Student: How does a binder grip a largely helical surface where charged arginines sit among greasy side chains? The target is a Myxococcia protein containing a co-chaperone DjlA N-terminal domain, and our binder is a 71-residue minibinder.

Target: MSLLDALKNLLDGSGTPAKAAGTADPLSDAVAAHMVDASEETRAVVTAIAGLLAAVAFADQEYSPAEERHVREELGRIHGLEAAGVDAICTVLSEGIGRVVSAGDQHWVRDLRKLTEREQRVEILEVLLDLAAADDELSMAETNYLRRLATALGLEQSEYNAAQARHRDKLSALK

Starting binder: SREEFDEEMEISDEEFDREFERFLEENPEVAERYRKIAGDEREVAIFKAAFNREGPDNFTPEAYEEFRAQQ

The two are predicted to dock like this:
Amino acid sequence: MSLLDALKNLLDGSGTPAKAAGTADPLSDAVAAHMVDASEETRAVVTAIAGLLAAVAFADQEYSPAEERHVREELGRIHGLEAAGVDAICTVLSEGIGRVVSAGDQHWVRDLRKLTEREQRVEILEVLLDLAAADDELSMAETNYLRRLATALGLEQSEYNAAQARHRDKLSALK
Amino acid sequence: SREEFDEEMEISDEEFDREFERFLEENPEVAERYRKIAGDEREVAIFKAAFNREGPDNFTPEAYEEFRAQQ
């Protein structure tokens, strides 16, 4: 299951802008500049997903070139987000990921709960787990943040446990 | 709000701690391993993080040792 599936229903709709530029959120600004035909809801969902990818990558207060490559790879899988948009988001993150994450994560979670179905949030969680496992070192900070994030997204502990188990089964199958 | 977000994180931690305590009650072998490190806040955090990663159905003392070695 991919981020593309999570976004399909939102991308079918057209919308009018509800909020103009000047939000003081550079991540949202980058998404808006590169998804001009998307609805405000779709842009908010994409912004939230990009932000949570950054938050997981930065969970241990480090943002290495390896973490940046993994974030970029996941962003490139988002439907409707072209290479220039991925570059813009990555530039925003490279300039101040700690500030971006600390300012935004409550808003991103709120937007996802409002704008997505529960099943889509499980899929988002699974993508975040993939990111966390990509560098061979799943840190204590990353796994703790992911558990807390699942609760904040409105998911039960059992749903988080099931998603983690499916992810581990997938990794075993690749060997 | 930030306040609501922080409260949900706290609720997550509380729910997790209850699940962890129940797991220890049901799994004396794991509980014995845990007691050996329970006085060290860092090791407790690592142990709980390993439990969090594996889940109650897959967590063993061996899984903790492997996770610990990565930290």

Tutor: It has to pair charges and cover nonpolar patches without burying polar groups that lack partners. All the structures and effects here are model predictions, untested by experiment. Each swap changes the best binder so far, the template, and the partners named for a binder residue belong to the target.

Student: Asn52, in the binder's third helix, hydrogen-bonds to the Thr143 backbone and rests against Arg147 and Tyr160. Would you keep Asn52 to Ser or drop it?

Tutor: Either way; predicted binding hardly shifts, so the template stays. Serine only grazes those partners, suggesting that asparagine's contacts add little here.

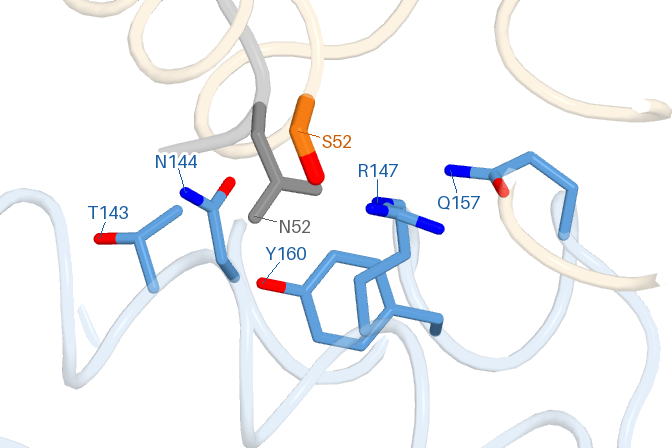
Asn52 to Ser is shown with the old side chain gray, the new one orange, and target residues including Thr143, Arg147 and Tyr160 blue. The close-ups each come from a single predicted structure, whose polar contacts are dashed; the description keeps to bonds found in a majority of the models.

Student: Phe67, in the fourth helix, lies against the target's Met140. Does Phe67 to Leu help, hurt, or come out neutral?

Tutor: Neutral in the model, so it isn't adopted. Leucine finds no lasting partner, so that ring contact seems dispensable.

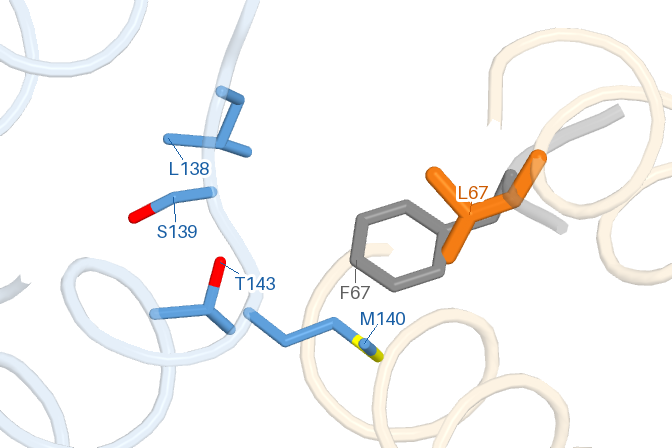
Phe67 to Leu appears beside target Leu138, Ser139 and Met140.

Student: Ile11, in the first helix, has no stable target contact. Does Ile11 to Lys leave binding better or worse?

Tutor: Better, by prediction, and Lys11 joins the template. Lysine has no stable partner either, so contacts don't explain the gain.

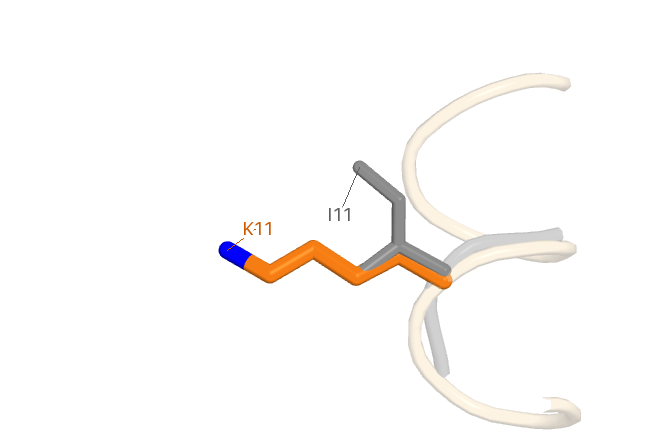
Ile11 to Lys is shown with no target residue near enough to draw.

Student: Phe5, in the first helix, nestles against Asp105, Gln106 and Val109, while Ala49, in the third, touches Met140. True or false: Phe5 to Leu with Ala49 to Asp favors binding.

Tutor: False; predicted binding is far worse, with no reliable bound arrangement. Leucine may underfill the ring's space, or aspartate may press a charge against greasy methionine; the pair can't separate these.

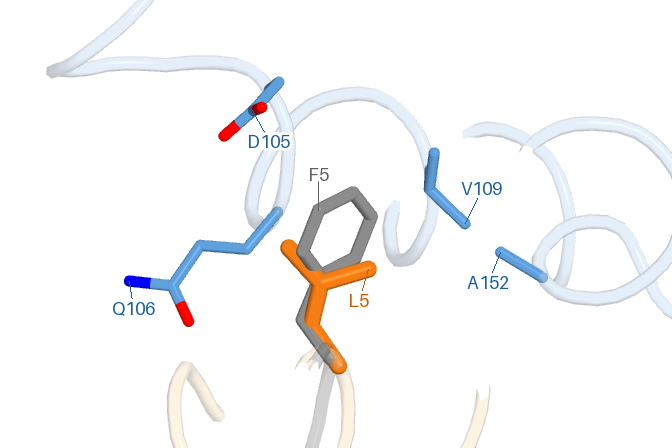
Phe5 to Leu is overlaid on the earlier pose, near target Asp105, Gln106 and Val109.

Student: Glu54, ending the third helix, leans on Arg168 and forms a salt bridge with it. Would Glu54 to Asp be a step backward?

Tutor: More like standing still, the model says, so Glu54 remains. Aspartate keeps the salt bridge, which probably accounts for the tie.

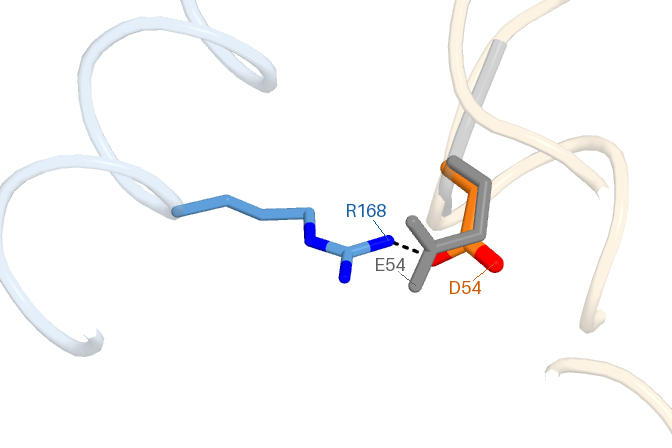
Glu54 to Asp is drawn with target Arg168.

Student: Phe16, in the first helix, lies along Arg147, and Phe67 touches Met140. Would Phe16 to Leu with Phe67 to Asp disrupt binding?

Tutor: Yes, severely in the prediction, which can't place the binder with confidence. Losing the ring beside Arg147 or adding charge near Met140 could be responsible.

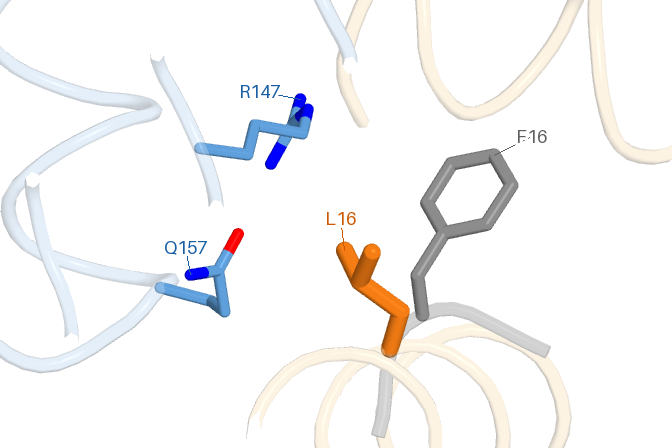
Phe16 to Leu appears with target Arg147 and Gln157.

Student: Keep or drop Phe5 to Asn alone, at the Asp105, Gln106 and Val109 patch?

Tutor: Drop it; computed binding suffers badly, and no convincing pose emerges. A small polar amide probably can't replace the ring's broad packing surface.

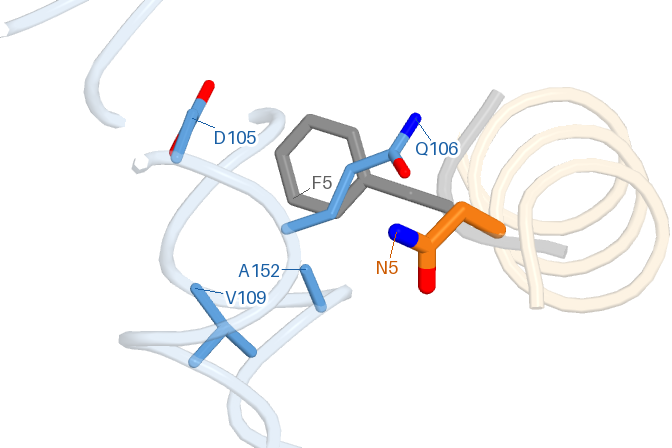
Phe5 to Asn is shown among target Asp105, Gln106, Val109 and Ala152.

Student: Asp13, in the first helix, forms salt bridges with Arg147 and Arg148. How do you rate Asp13 to Glu?

Tutor: It hurts predicted binding greatly, leaving the binder's placement uncertain. The charge is unchanged, so the likely trouble is reach: an extra methylene may push the carboxylate out of line with the arginines.

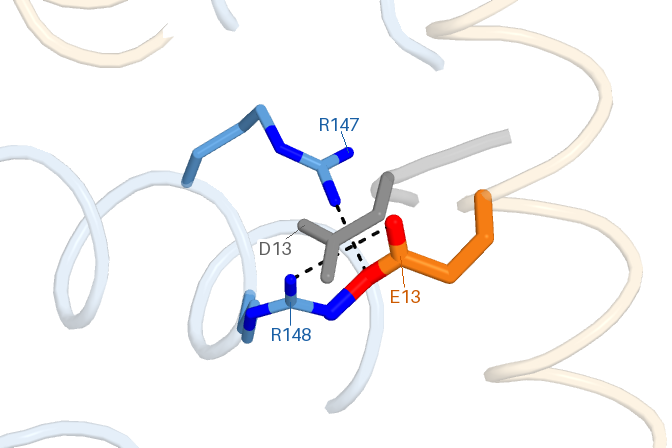
Asp13 to Glu is drawn beside target Arg147 and Arg148.

Student: Back to Glu54, with its packing and salt bridge at Arg168. Is Glu54 to Tyr better or worse than the template?

Tutor: Far better in the model, and Tyr54 is carried forward. It rests on Arg168 without a salt bridge, while the binder's Arg53 gains contacts with Glu137 and Gln164, and Asn52 a hydrogen bond to Asn144. An aromatic face suits arginine's flat charged group, and may also help settle the neighbors.

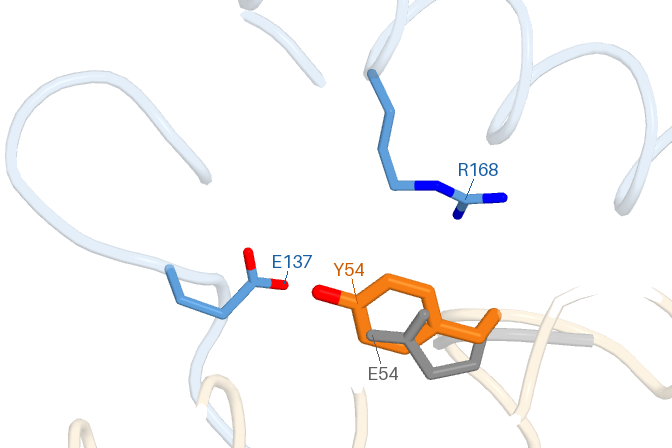
Glu54 to Tyr appears with target Glu137 and Arg168.

Student: Asn52 now touches Thr143, Asn144, Arg147, Tyr160 and Gln164, while Asn58, in a binder loop, just brushes Arg168. True or false: Asn52 to Ser with Asn58 to Tyr favors binding.

Tutor: True, as predicted, and both enter the template. Ser52 hydrogen-bonds to Tyr160, Tyr58 covers Ala165, and the binder's Glu19 gains a hydrogen bond to Gln157. Serine's earlier neutrality makes the new ring a plausible cause, but no design isolates it.

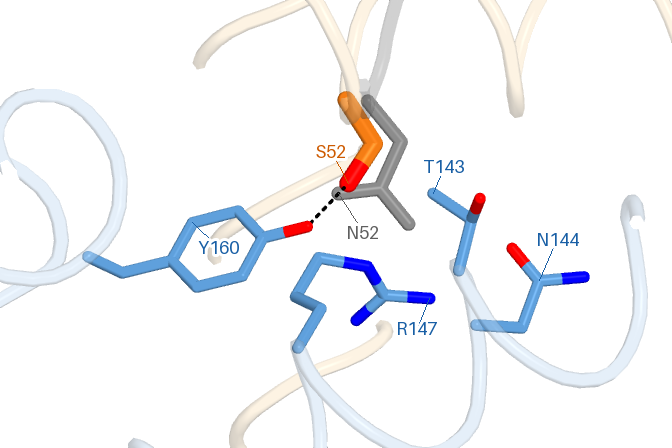
Asn52 to Ser is shown near target Thr143, Asn144, Arg147 and Tyr160.

Student: Phe5 still sits against Asp105, Gln106 and Val109. Would Phe5 to Tyr set us back?

Tutor: No, expected binding stands still, and Phe5 stays. Tyrosine preserves the packing and adds a hydrogen bond to Asp105, which may only repay the cost of taking its hydroxyl out of water.

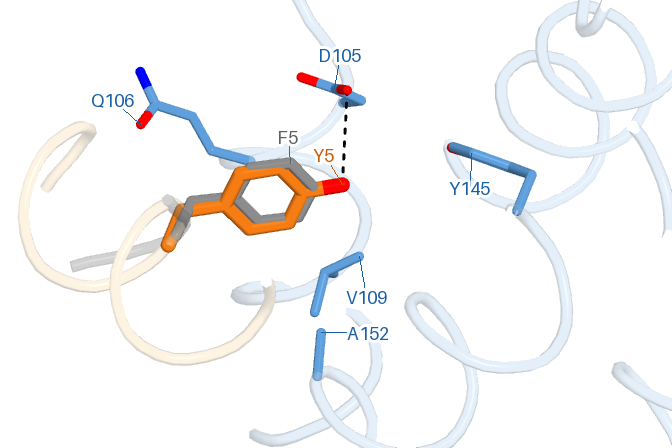
Phe5 to Tyr is drawn with target Asp105, Gln106, Val109 and Tyr145.

Student: Ser52 hydrogen-bonds to Tyr160. Would Ser52 to Glu disrupt binding?

Tutor: Yes, modelled binding falls sharply. Glutamate touches Thr143, hydrogen-bonds to Asn144 and pairs with Arg147, but gives up Tyr160. Perhaps confining a longer, charged side chain costs more than these contacts return.

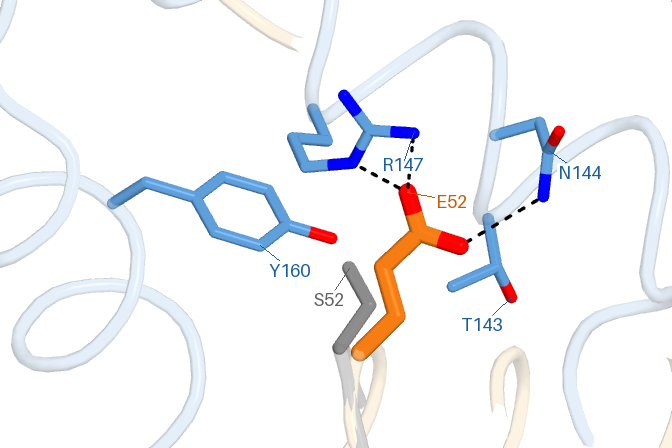
Ser52 to Glu appears among target Thr143, Asn144, Arg147 and Tyr160.

Student: Phe5 covers the Val109 patch, and Ala45, in the third helix, skims Met140. Would you keep Phe5 to His with Ala45 to Lys?

Tutor: Drop it; predicted binding is much poorer, with no dependable pose. Histidine may be too small and polar for the patch, or lysine may be unwelcome beside methionine.

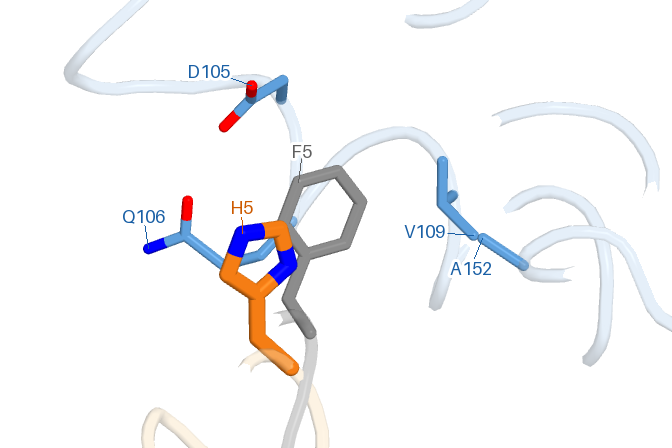
Phe5 to His is overlaid on the earlier pose, beside target Asp105, Gln106 and Val109.

Student: Glu19, in the first helix, hydrogen-bonds to Gln157 and Asn161, and Ala45 scarcely reaches Met140. Rate Glu19 to Asn with Ala45 to Ile.

Tutor: It hurts a great deal in the model. Ile45 does pack against Met140, but Asn19 only grazes Gln157. The binder's Ser52 and Arg53 also lose polar contacts. The shorter reach at 19 or the added bulk at 45 could be at fault.

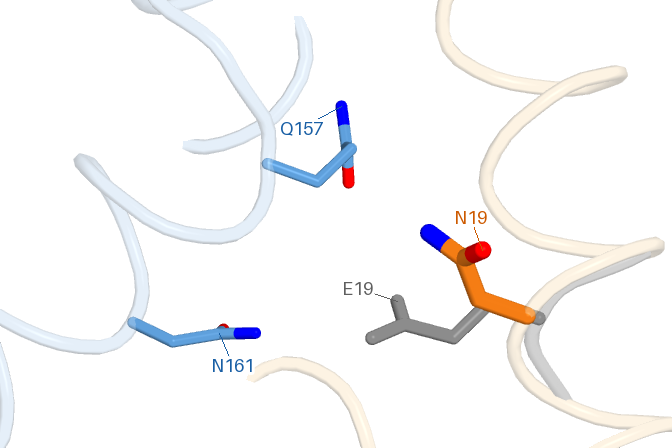
Glu19 to Asn is shown with target Gln157 and Asn161.

Student: Arg53, in the third helix, pairs with Glu137, hydrogen-bonds to Gln164 and His167, and lies against Leu138 and Arg168. Phe5 holds the Val109 patch. Better or worse with Phe5 to Tyr plus Arg53 to Asn?

Tutor: Far worse, by prediction. Tyr5 keeps its patch, while Asn53 touches Thr143 and bonds through its backbone to Gln164 and Arg168, losing Glu137, Leu138 and His167. Since Tyr5 alone is neutral on this template, losing arginine's reach and charge is the likely cause.

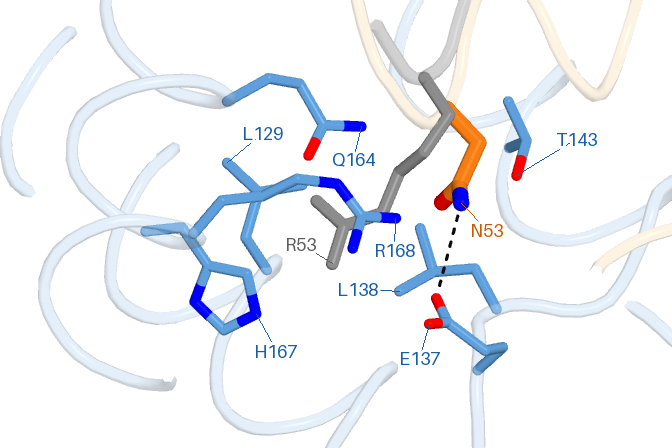
Arg53 to Asn is drawn among target Glu137, Leu138, Gln164, His167 and Arg168.

Student: Gly55, in the loop, lightly touches Asn161, and Phe67 now rests on Glu137. True or false: Gly55 to Thr with Phe67 to His favors binding.

Tutor: False; it strongly disfavors computed binding, and no clear pose results. The loop may need glycine's backbone freedom, or histidine may suit position 67 poorly.

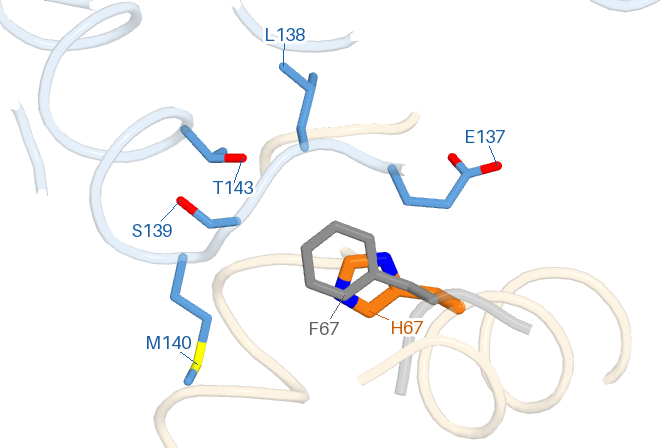
Phe67 to His appears near target Glu137, Leu138 and Met140.

Student: Ser52 bonds to Tyr160, and Tyr54 lies on Arg168. Would restoring the originals, Ser52 to Asn and Tyr54 to Glu, be a step backward?

Tutor: Yes, a large one in predicted binding. Asn52 contacts Thr143, Arg147 and Tyr160, and Glu54 regains its salt bridge, but the binder's Arg53 loses side-chain hydrogen bonds to Gln164 and His167. The earlier single swaps point to losing Tyr54 as the likelier cause.

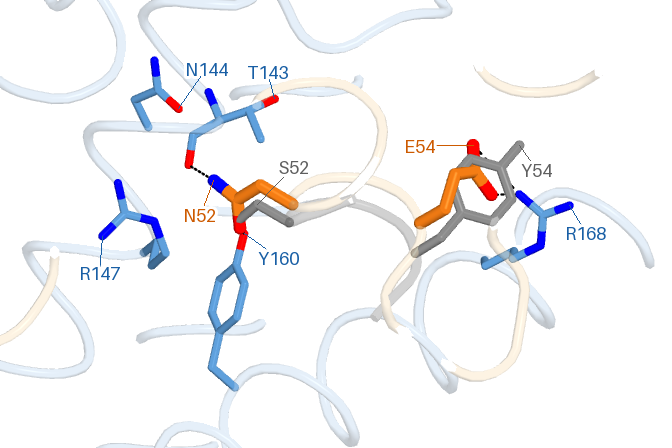
Ser52 to Asn and Tyr54 to Glu are shown with target Thr143, Arg147, Tyr160 and Arg168.

Student: Which design comes out best overall?

Tutor: The one carrying Ile11 to Lys, Asn52 to Ser, Glu54 to Tyr and Asn58 to Tyr. It is predicted to bind far better than the start, with a confidently modelled interface.

Final binder: SREEFDEEMEKSDEEFDREFERFLEENPEVAERYRKIAGDEREVAIFKAAFSRYGPDYFTPEAYEEFRAQQ

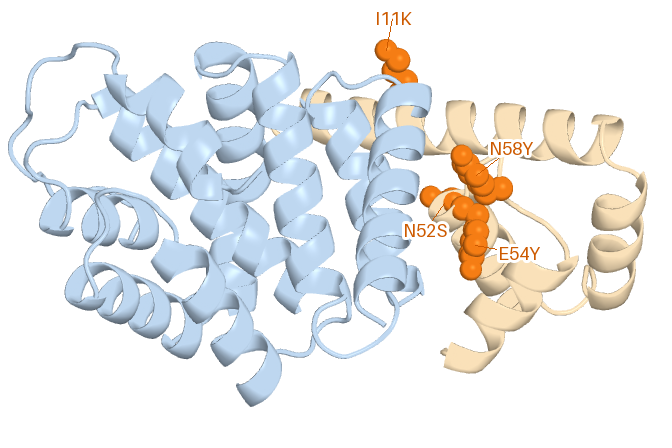
The whole final complex shows the target pale blue and the binder pale orange, with changed side chains as orange spheres.

Student: So what does this target want from a binder?

Tutor: On the binder's first helix, the predictions favor phenylalanine or tyrosine at 5 against the target's Val109 patch, and a short aspartate at 13 for Arg147 and Arg148. Lys11 is favored without an evident partner. Phe16 and Glu19 look worth preserving, though that evidence comes only from paired swaps.

On the third helix, they favor serine or asparagine at 52, arginine at 53 reaching Glu137, Gln164 and His167, and tyrosine at 54 against Arg168. Tyr58 over the target's Ala165 is favored together with Ser52.

They argue against asparagine at 5 or 53 and glutamate at 13 or 52, and, less certainly, against putting charge near the target's Met140 or replacing the binder's Gly55. Around this target's arginines, shape and reach appear to matter as much as opposite charge.